# Shaping a minibinder against a DUF1858 protein

The target is a DUF1858 domain-containing protein, or possibly a single domain of one. Its binding site combines helical surface with glycine-containing loops.

Target sequence: MSKITRDMTMGYIVKEFPQTVEVFQRYGMGCLSCPTAQLESLEKGAMLHGLDVQELLEELNKVVQ

Starting minibinder, 90 residues: HHPSRRERRRARIRRLRAAILALREKTLELRALIRAGDRSAGTRQEIRNRSAYPLMLRGVARRKIAAVGDPRLKRMLRRLERLIAAVIAQ

Folding the sequences together gives this model.
Amino acid sequence: MSKITRDMTMGYIVKEFPQTVEVFQRYGMGCLSCPTAQLESLEKGAMLHGLDVQELLEELNKVVQ
Amino acid sequence: HHPSRRERRRARIRRLRAAILALREKTLELRALIRAGDRSAGTRQEIRNRSAYPLMLRGVARRKIAAVGDPRLKRMLRRLERLIAAVIAQ
Repeated sequence: MSKITRDMTMGYIVKEFPQTVEVFQRYGMGCLSCPTAQLESLEKGAMLHGLDVQELLEELNKVVQ
Repeated sequence: HHPSRRERRRARIRRLRAAILALREKTLELRALIRAGDRSAGTRQEIRNRSAYPLMLRGVARRKIAAVGDPRLKRMLRRLERLIAAVIAQ
């Protein structure tokens, strides 16, 4: 059912689902040009930004469903 | 059943503490790479690539912690900022 999971890297998510860029920007995660950020899992990226990963997952999956 | 404003603030503080600890871990990994002393072009490029992310994340943490106003988080952030500065000055 869910197309995006917490184990996916942020680079993969943006490449496969370009509409997710808006969600990342809304959550202050818009600097995805950094190679290191692109290789981080969604879960780790959320943690490093102090975000609720479950909430972020829900918002990301809304735009790709 | 709604979390109170106080409960939401506490959750934000817990997440920001975890963010600081995770960023410290990233910074220590960078320090280890620098201390290995390998001057090859590939290693210097990796150090440059890895340095940009902790600096960006420090900025994010600084803004969010200032907005929350928690004195303990501010102290943790200052300690982290000193570590980052020392590592990058190497």

The binder's first helix lies along target Met47 and Leu48, with salt bridges to target Glu40 and Lys44. Its second helix covers target Thr36, Ala37 and His49. All structures and outcomes here come from computation, not from experiment. Each round makes replacements in the running best, initially the starting design, and is judged against it.

## The contact faces of both helices

Round 1 is R15Q+Y53M. Binder Arg15, in the first helix, hydrogen-bonds to the backbone of target Gly50 and lies along target Leu51 and Asp52. Binder Tyr53, in the second, rests on target Cys34, Thr36, Ala37, Glu40 and Leu48. Against the target, the pair makes for a far worse predicted binder. No reliable binding position emerges, and either replacement could be responsible.

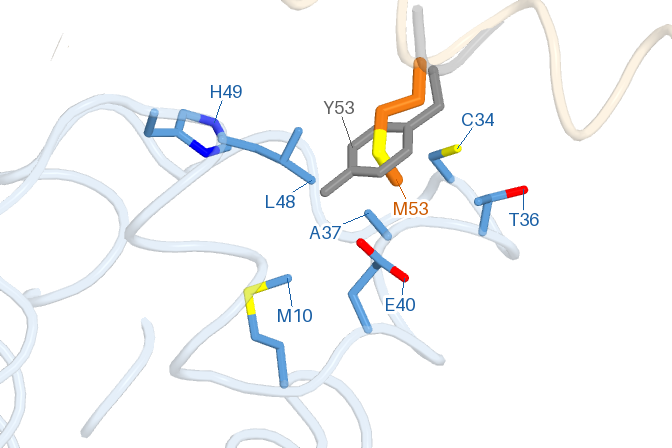
Y53M overlaid on the earlier pose, with the old side chain gray, the new one orange and target residues, including Thr36, Ala37 and Glu40, blue. These views use one predicted model apiece and draw its polar contacts as dashes; only those that persist from model to model count as bonds in the text.

Round 2, R15S+Y53M, alters the same contacts, with a smaller serine facing the target's Gly50 loop. For this variant, predicted affinity declines steeply. The complex is again uncertain; losing the broad tyrosine ring is a plausible shared cause, but both variants also lose the arginine.

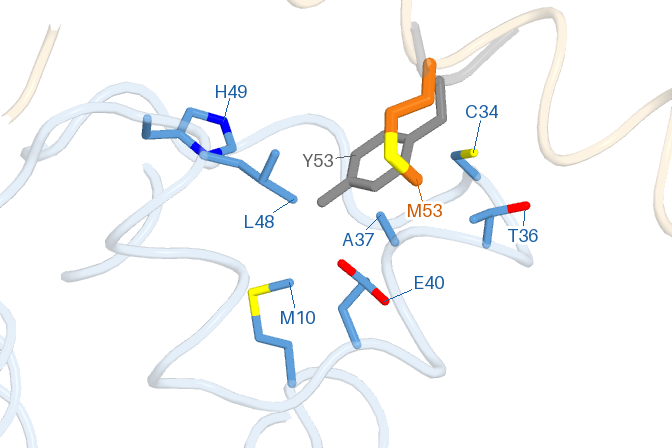
Y53M overlaid on the earlier pose, near target Cys34, Thr36 and Leu48.

Round 3, R44A, trims a second-helix arginine that has no lasting contact with the target. Per the model, it probably lowers affinity. Ala44 makes no contact either. Binder Asn49 reaches target Pro35, but binder Ala22 leaves target Met47 and binder Glu25 loses its salt bridge to target Lys44, suggesting an indirect shift in seating.

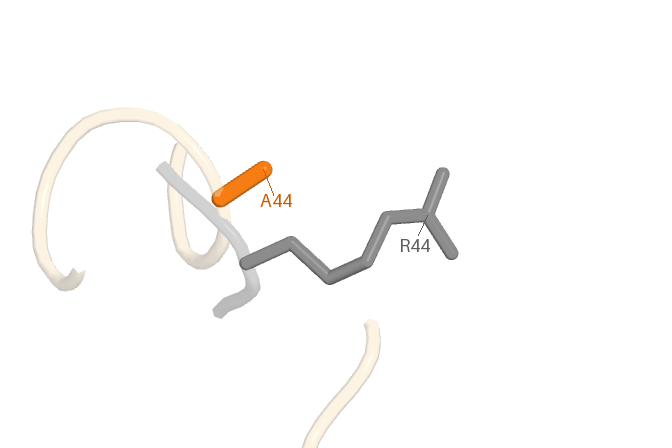
R44A, with no target residue near enough to draw.

Round 4, V60S, puts a hydroxyl where a second-helix valine leans on target His49. Binding-wise, the variant is predicted to be impaired. Ser60 hydrogen-bonds to that histidine, but binder Lys64 loses its bond to the histidine's backbone, and binder Glu25 its salt bridge. The new polar contact apparently cannot repay those losses.

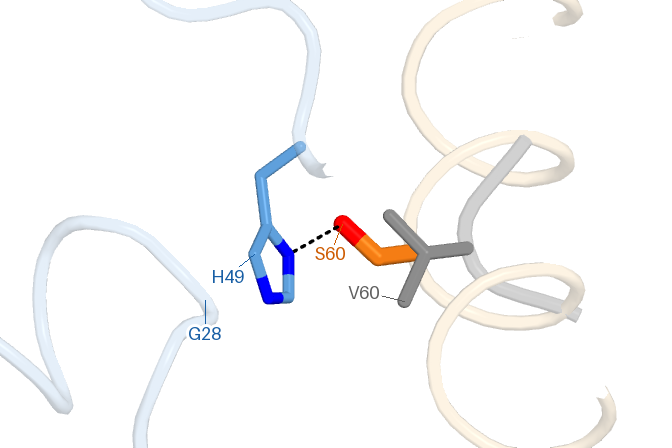
V60S beside target Gly28 and His49.

Round 5, K26R, replaces the first-helix lysine that pairs with target Glu40 and lies against target Leu48. It makes for a much worse binder in the prediction. Arg26 keeps the salt bridge but leaves the leucine and sits close to target Lys44, which loses its pairing with binder Glu25. Repulsion between the positive charges is a likely reason.

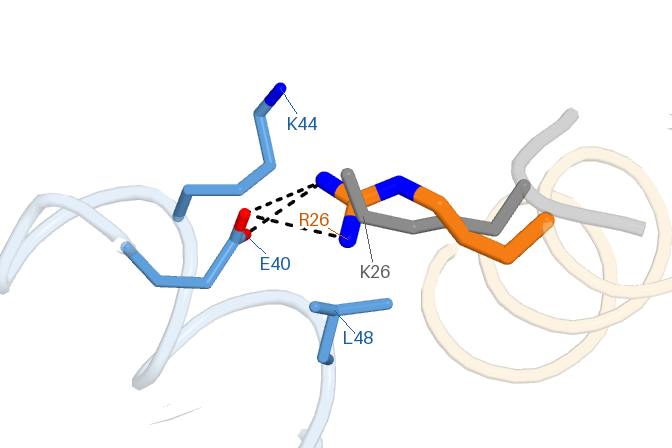
K26R among target Glu40, Lys44 and Leu48.

## The rim and the target's loops

Round 6 is A18L+I65V. Binder Ala18, in the first helix, only grazes target Met47, and binder Ile65, in the second, has no stable partner. For this variant, computed affinity improves, and it becomes the running best. Neither new side chain adds a contact, although binder Lys26 now nestles against target Glu40. The contacts do not reveal which replacement helps, or why.

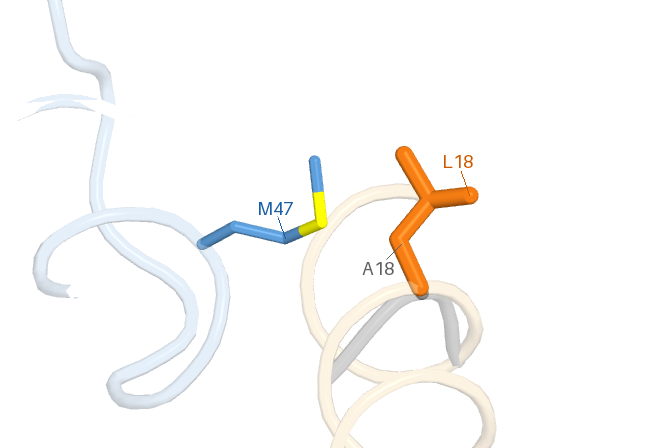
A18L next to target Met47.

Round 7, R15K+L23Y, changes the arginine on the target's Gly50 loop and a first-helix leucine that brushes target Leu48. Per the model, the pair probably lowers affinity greatly. The binder cannot be placed with confidence. Lysine may miss the backbone hydrogen bond, or tyrosine may be too bulky for the leucine's space.

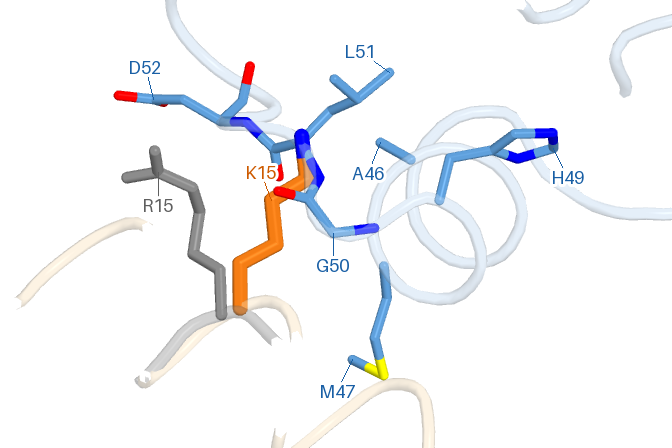
R15K overlaid on the earlier pose, by target Gly50, Leu51 and Asp52.

Round 8, M56Y, replaces a second-helix methionine that touches target Cys31. Predicted binding is improved, and Y56 joins the running best. The tyrosine lies against target Gly30, Cys31 and His49, hydrogen-bonding to the Gly28 and Gly30 backbone and to His49. Glycines leave their backbone accessible, which probably suits a flat ring with a polar tip. This seems to outweigh binder Tyr53 leaving target Leu48 and binder Leu57 leaving target His49.

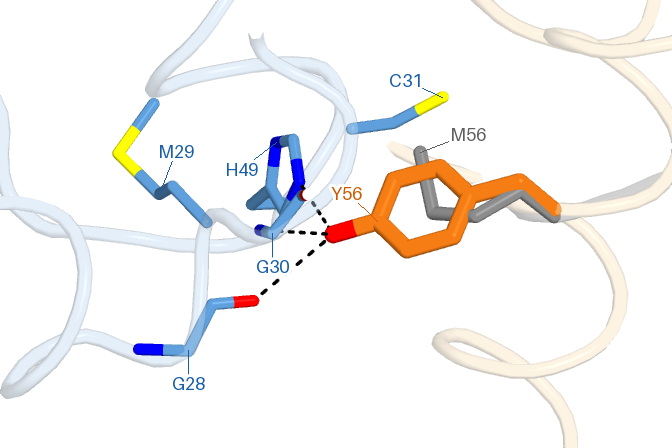
M56Y with the target's Gly28 to Cys31 loop and His49.

## Around target Leu48 and Gly50

Round 9 is Y53L+L57T. Binder Tyr53 now covers target Cys31, Thr36 and Ala37, while binder Leu57, a turn along, meets target Leu48. Against the target, these make for a far poorer predicted binder. No dependable complex forms, perhaps because shrinking both side chains strips too much packing surface from the centre.

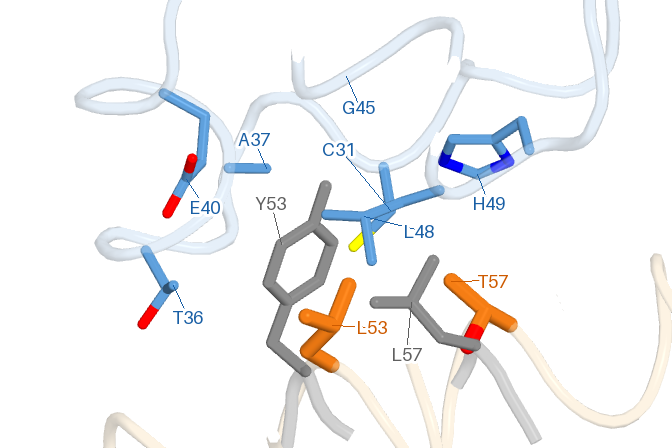
Y53L+L57T facing target Thr36, Ala37, Leu48 and His49.

Round 10, A22Y, enlarges a first-helix alanine tucked against target Met47 and Leu48. For this variant, modelled affinity declines sharply. Its docking is uncertain; the helices probably approach too closely here to admit a ring.

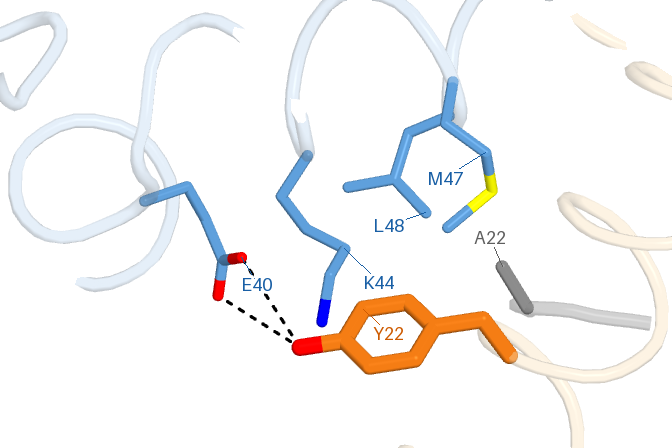
A22Y near target Lys44, Met47 and Leu48.

Round 11, L16E, puts a charge in place of a first-helix leucine that skims target Gly50. Per the model, it probably weakens binding severely. There is no trustworthy arrangement to inspect, but glutamate may disturb the binder's own hydrophobic packing or sit badly beside the loop's carbonyls.

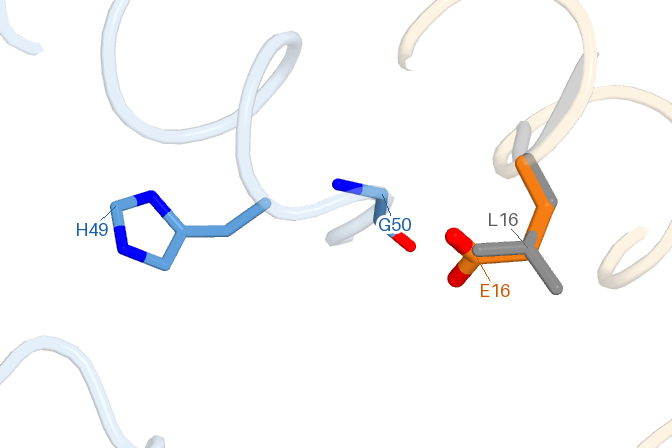
L16E overlaid on the earlier pose, beside target His49 and Gly50.

Round 12, R15L, changes only the arginine bonded to the backbone of target Gly50. Binding-wise, the variant is predicted to be essentially unchanged, and the running best keeps Arg15. Leucine gives up the hydrogen bond yet still covers target Gly50, Leu51 and Asp52, so nonpolar contact can apparently do the job without a charge.

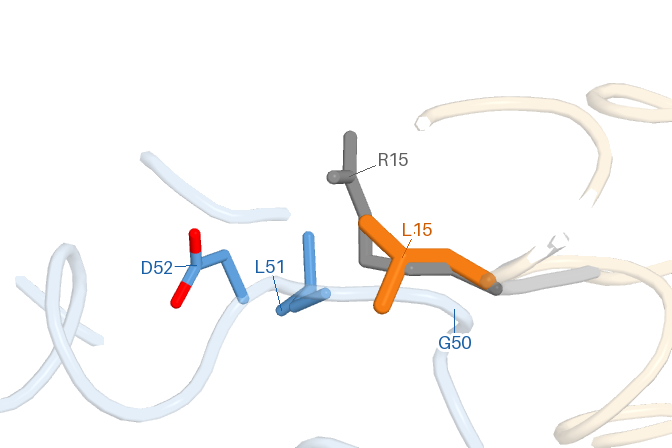
R15L alongside target Gly50, Leu51 and Asp52.

## Facing target Thr36 and Glu40

Round 13 is K26A+N49D. Binder Lys26 engages target Glu40 and Leu48, while binder Asn49, in the second helix, has no regular partner. The pair makes for a worse predicted binder. Ala26 is out of reach of the target and Asp49 merely brushes target Thr36, though binder Tyr53 gains a hydrogen bond to target Glu40. The missing salt bridge is a plausible cost, but the aspartate may contribute.

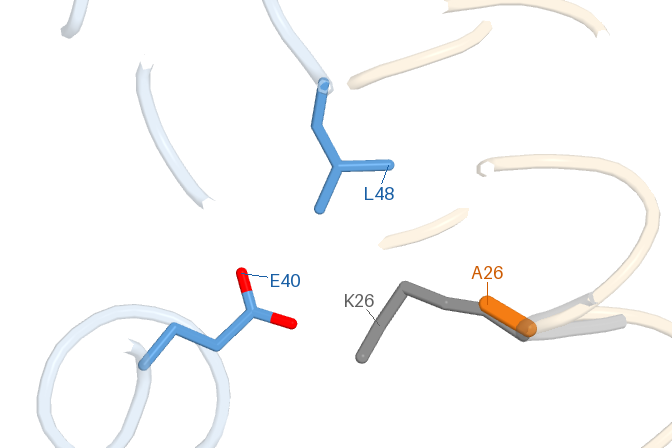
K26A opposite target Glu40 and Leu48.

Round 14, L18Y+Y53S, adds a ring at the fringe by target Met47 and removes the one over target Cys31, Thr36 and Ala37. Expected affinity declines heavily. The binder finds no convincing placement. Serine presumably cannot fill the tyrosine's space, although the effects of the two replacements cannot be separated.

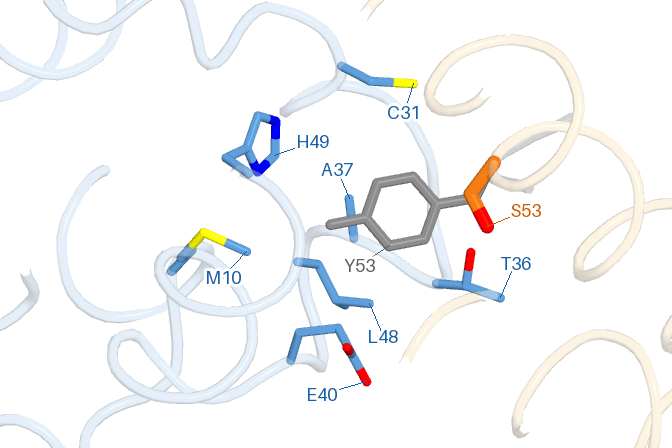
Y53S overlaid on the earlier pose, near target Cys31, Thr36 and Ala37.

Round 15, P54I, replaces a second-helix proline with no sustained target contact. Per the model, it probably boosts affinity, and it is carried forward. Ile54 also stays off the target, but binder Asn49 now meets target Pro35 and makes a backbone hydrogen bond with target Thr36. Proline interrupts helical hydrogen bonding, so removing it may let this stretch settle closer.

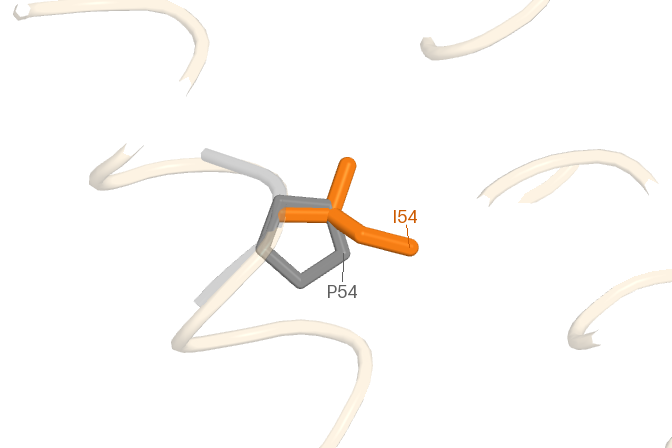
P54I, with no target residue within drawing range.

## Along target Met47 to His49

Round 16, V60I, adds a carbon to the binder valine resting on target His49. Predicted binding is about the same, so valine stays. Isoleucine makes the same contact; taken with the serine result, this suggests that a modest hydrophobic side chain is enough.

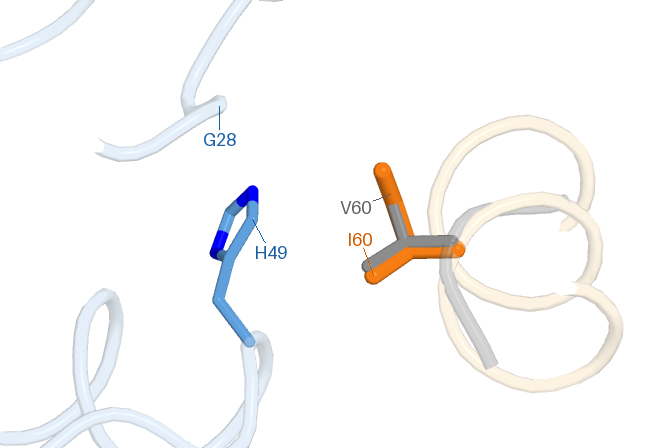
V60I beside target Gly28 and His49.

Round 17, R15L+A19I, changes the arginine on the target's Gly50 loop and a first-helix alanine against target Leu48. Together they make for a weaker computed binder. Ile19 reaches target Met47 and Leu48, but binder Ala22 loses both, Leu15 keeps only target Gly50, and the binder's Glu25 salt bridge breaks. Since R15L alone is neutral on the previous running best, the isoleucine probably props the helix away.

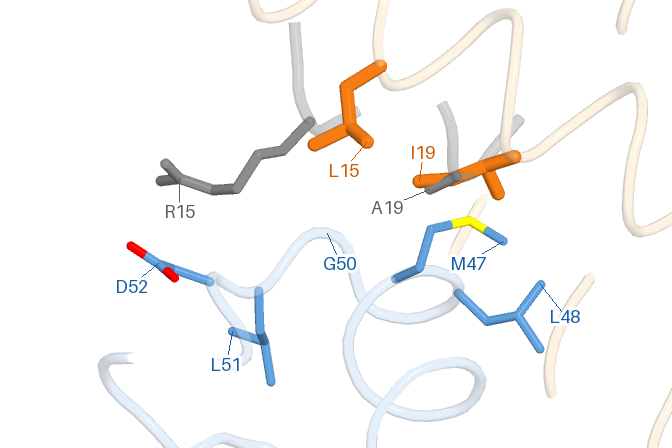
R15L+A19I with target Met47, Leu48 and Gly50 to Asp52.

Round 18, Y56N+L57Y, replaces the tyrosine bonded to target Gly28, Gly30 and His49, and the leucine touching target Leu48. For this variant, predicted affinity falls a long way. Asn56 has no lasting contact, and while Tyr57 covers target Leu48 and His49, binder Glu25 parts from target Lys44 and binder Asn49 from target Pro35. A ring next door seemingly cannot substitute for one reaching the loop.

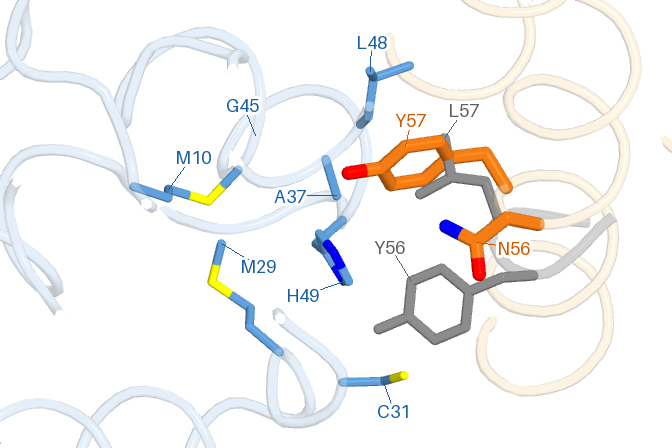
Y56N+L57Y near target Cys31, Leu48 and His49.

Round 19, L23E, makes an acid of the binder leucine at the edge of target Leu48. Per the model, it probably lowers affinity drastically. No binding position is well defined. Partial burial of the charge, or its nearness to target Glu40, could be the cause.

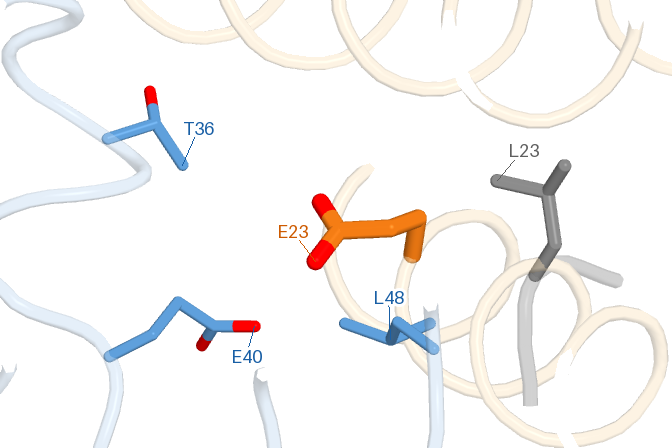
L23E overlaid on the earlier pose, by target Thr36, Glu40 and Leu48.

## The whole interface

The overall best design carries A18L+P54I+M56Y+I65V and is predicted to bind far better than the start, with a confidently modelled interface.

Final sequence: HHPSRRERRRARIRRLRLAILALREKTLELRALIRAGDRSAGTRQEIRNRSAYILYLRGVARRKVAAVGDPRLKRMLRRLERLIAAVIAQ

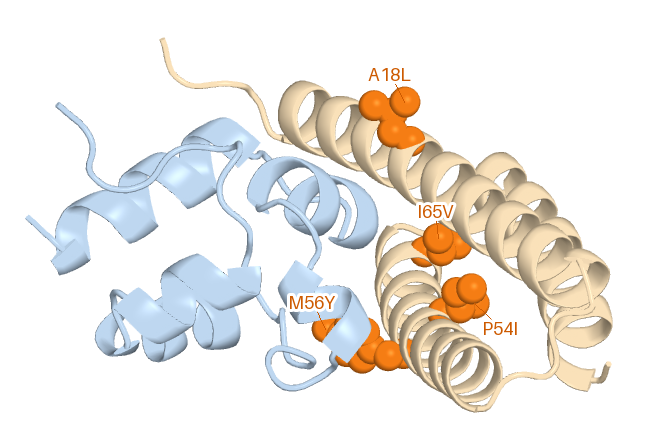
The final complex, with the target pale blue, the binder pale orange and side chains that differ from the start as orange spheres.

On the binder's first helix, the predictions favor small residues, Ala19 and Ala22, against the target's Met47 and Leu48 patch, with Glu25 and Lys26 pairing with target Lys44 and Glu40 respectively. Position 15 accepts arginine or leucine along the target's Gly50 loop.

On the second helix, they favor Tyr56 for packing and hydrogen bonding between the target's Gly28 loop and His49, and isoleucine over proline at 54. Target His49 also suits valine or isoleucine at binder position 60, with binder Lys64 at its backbone. Binder Tyr53 and Leu57 appear worth keeping, though neither is replaced alone.

The predictions disfavor bulk at binder position 22 and probably 19, glutamate at 16 or 23, arginine at 26, serine at 60 and, even away from the contact surface, alanine at 44.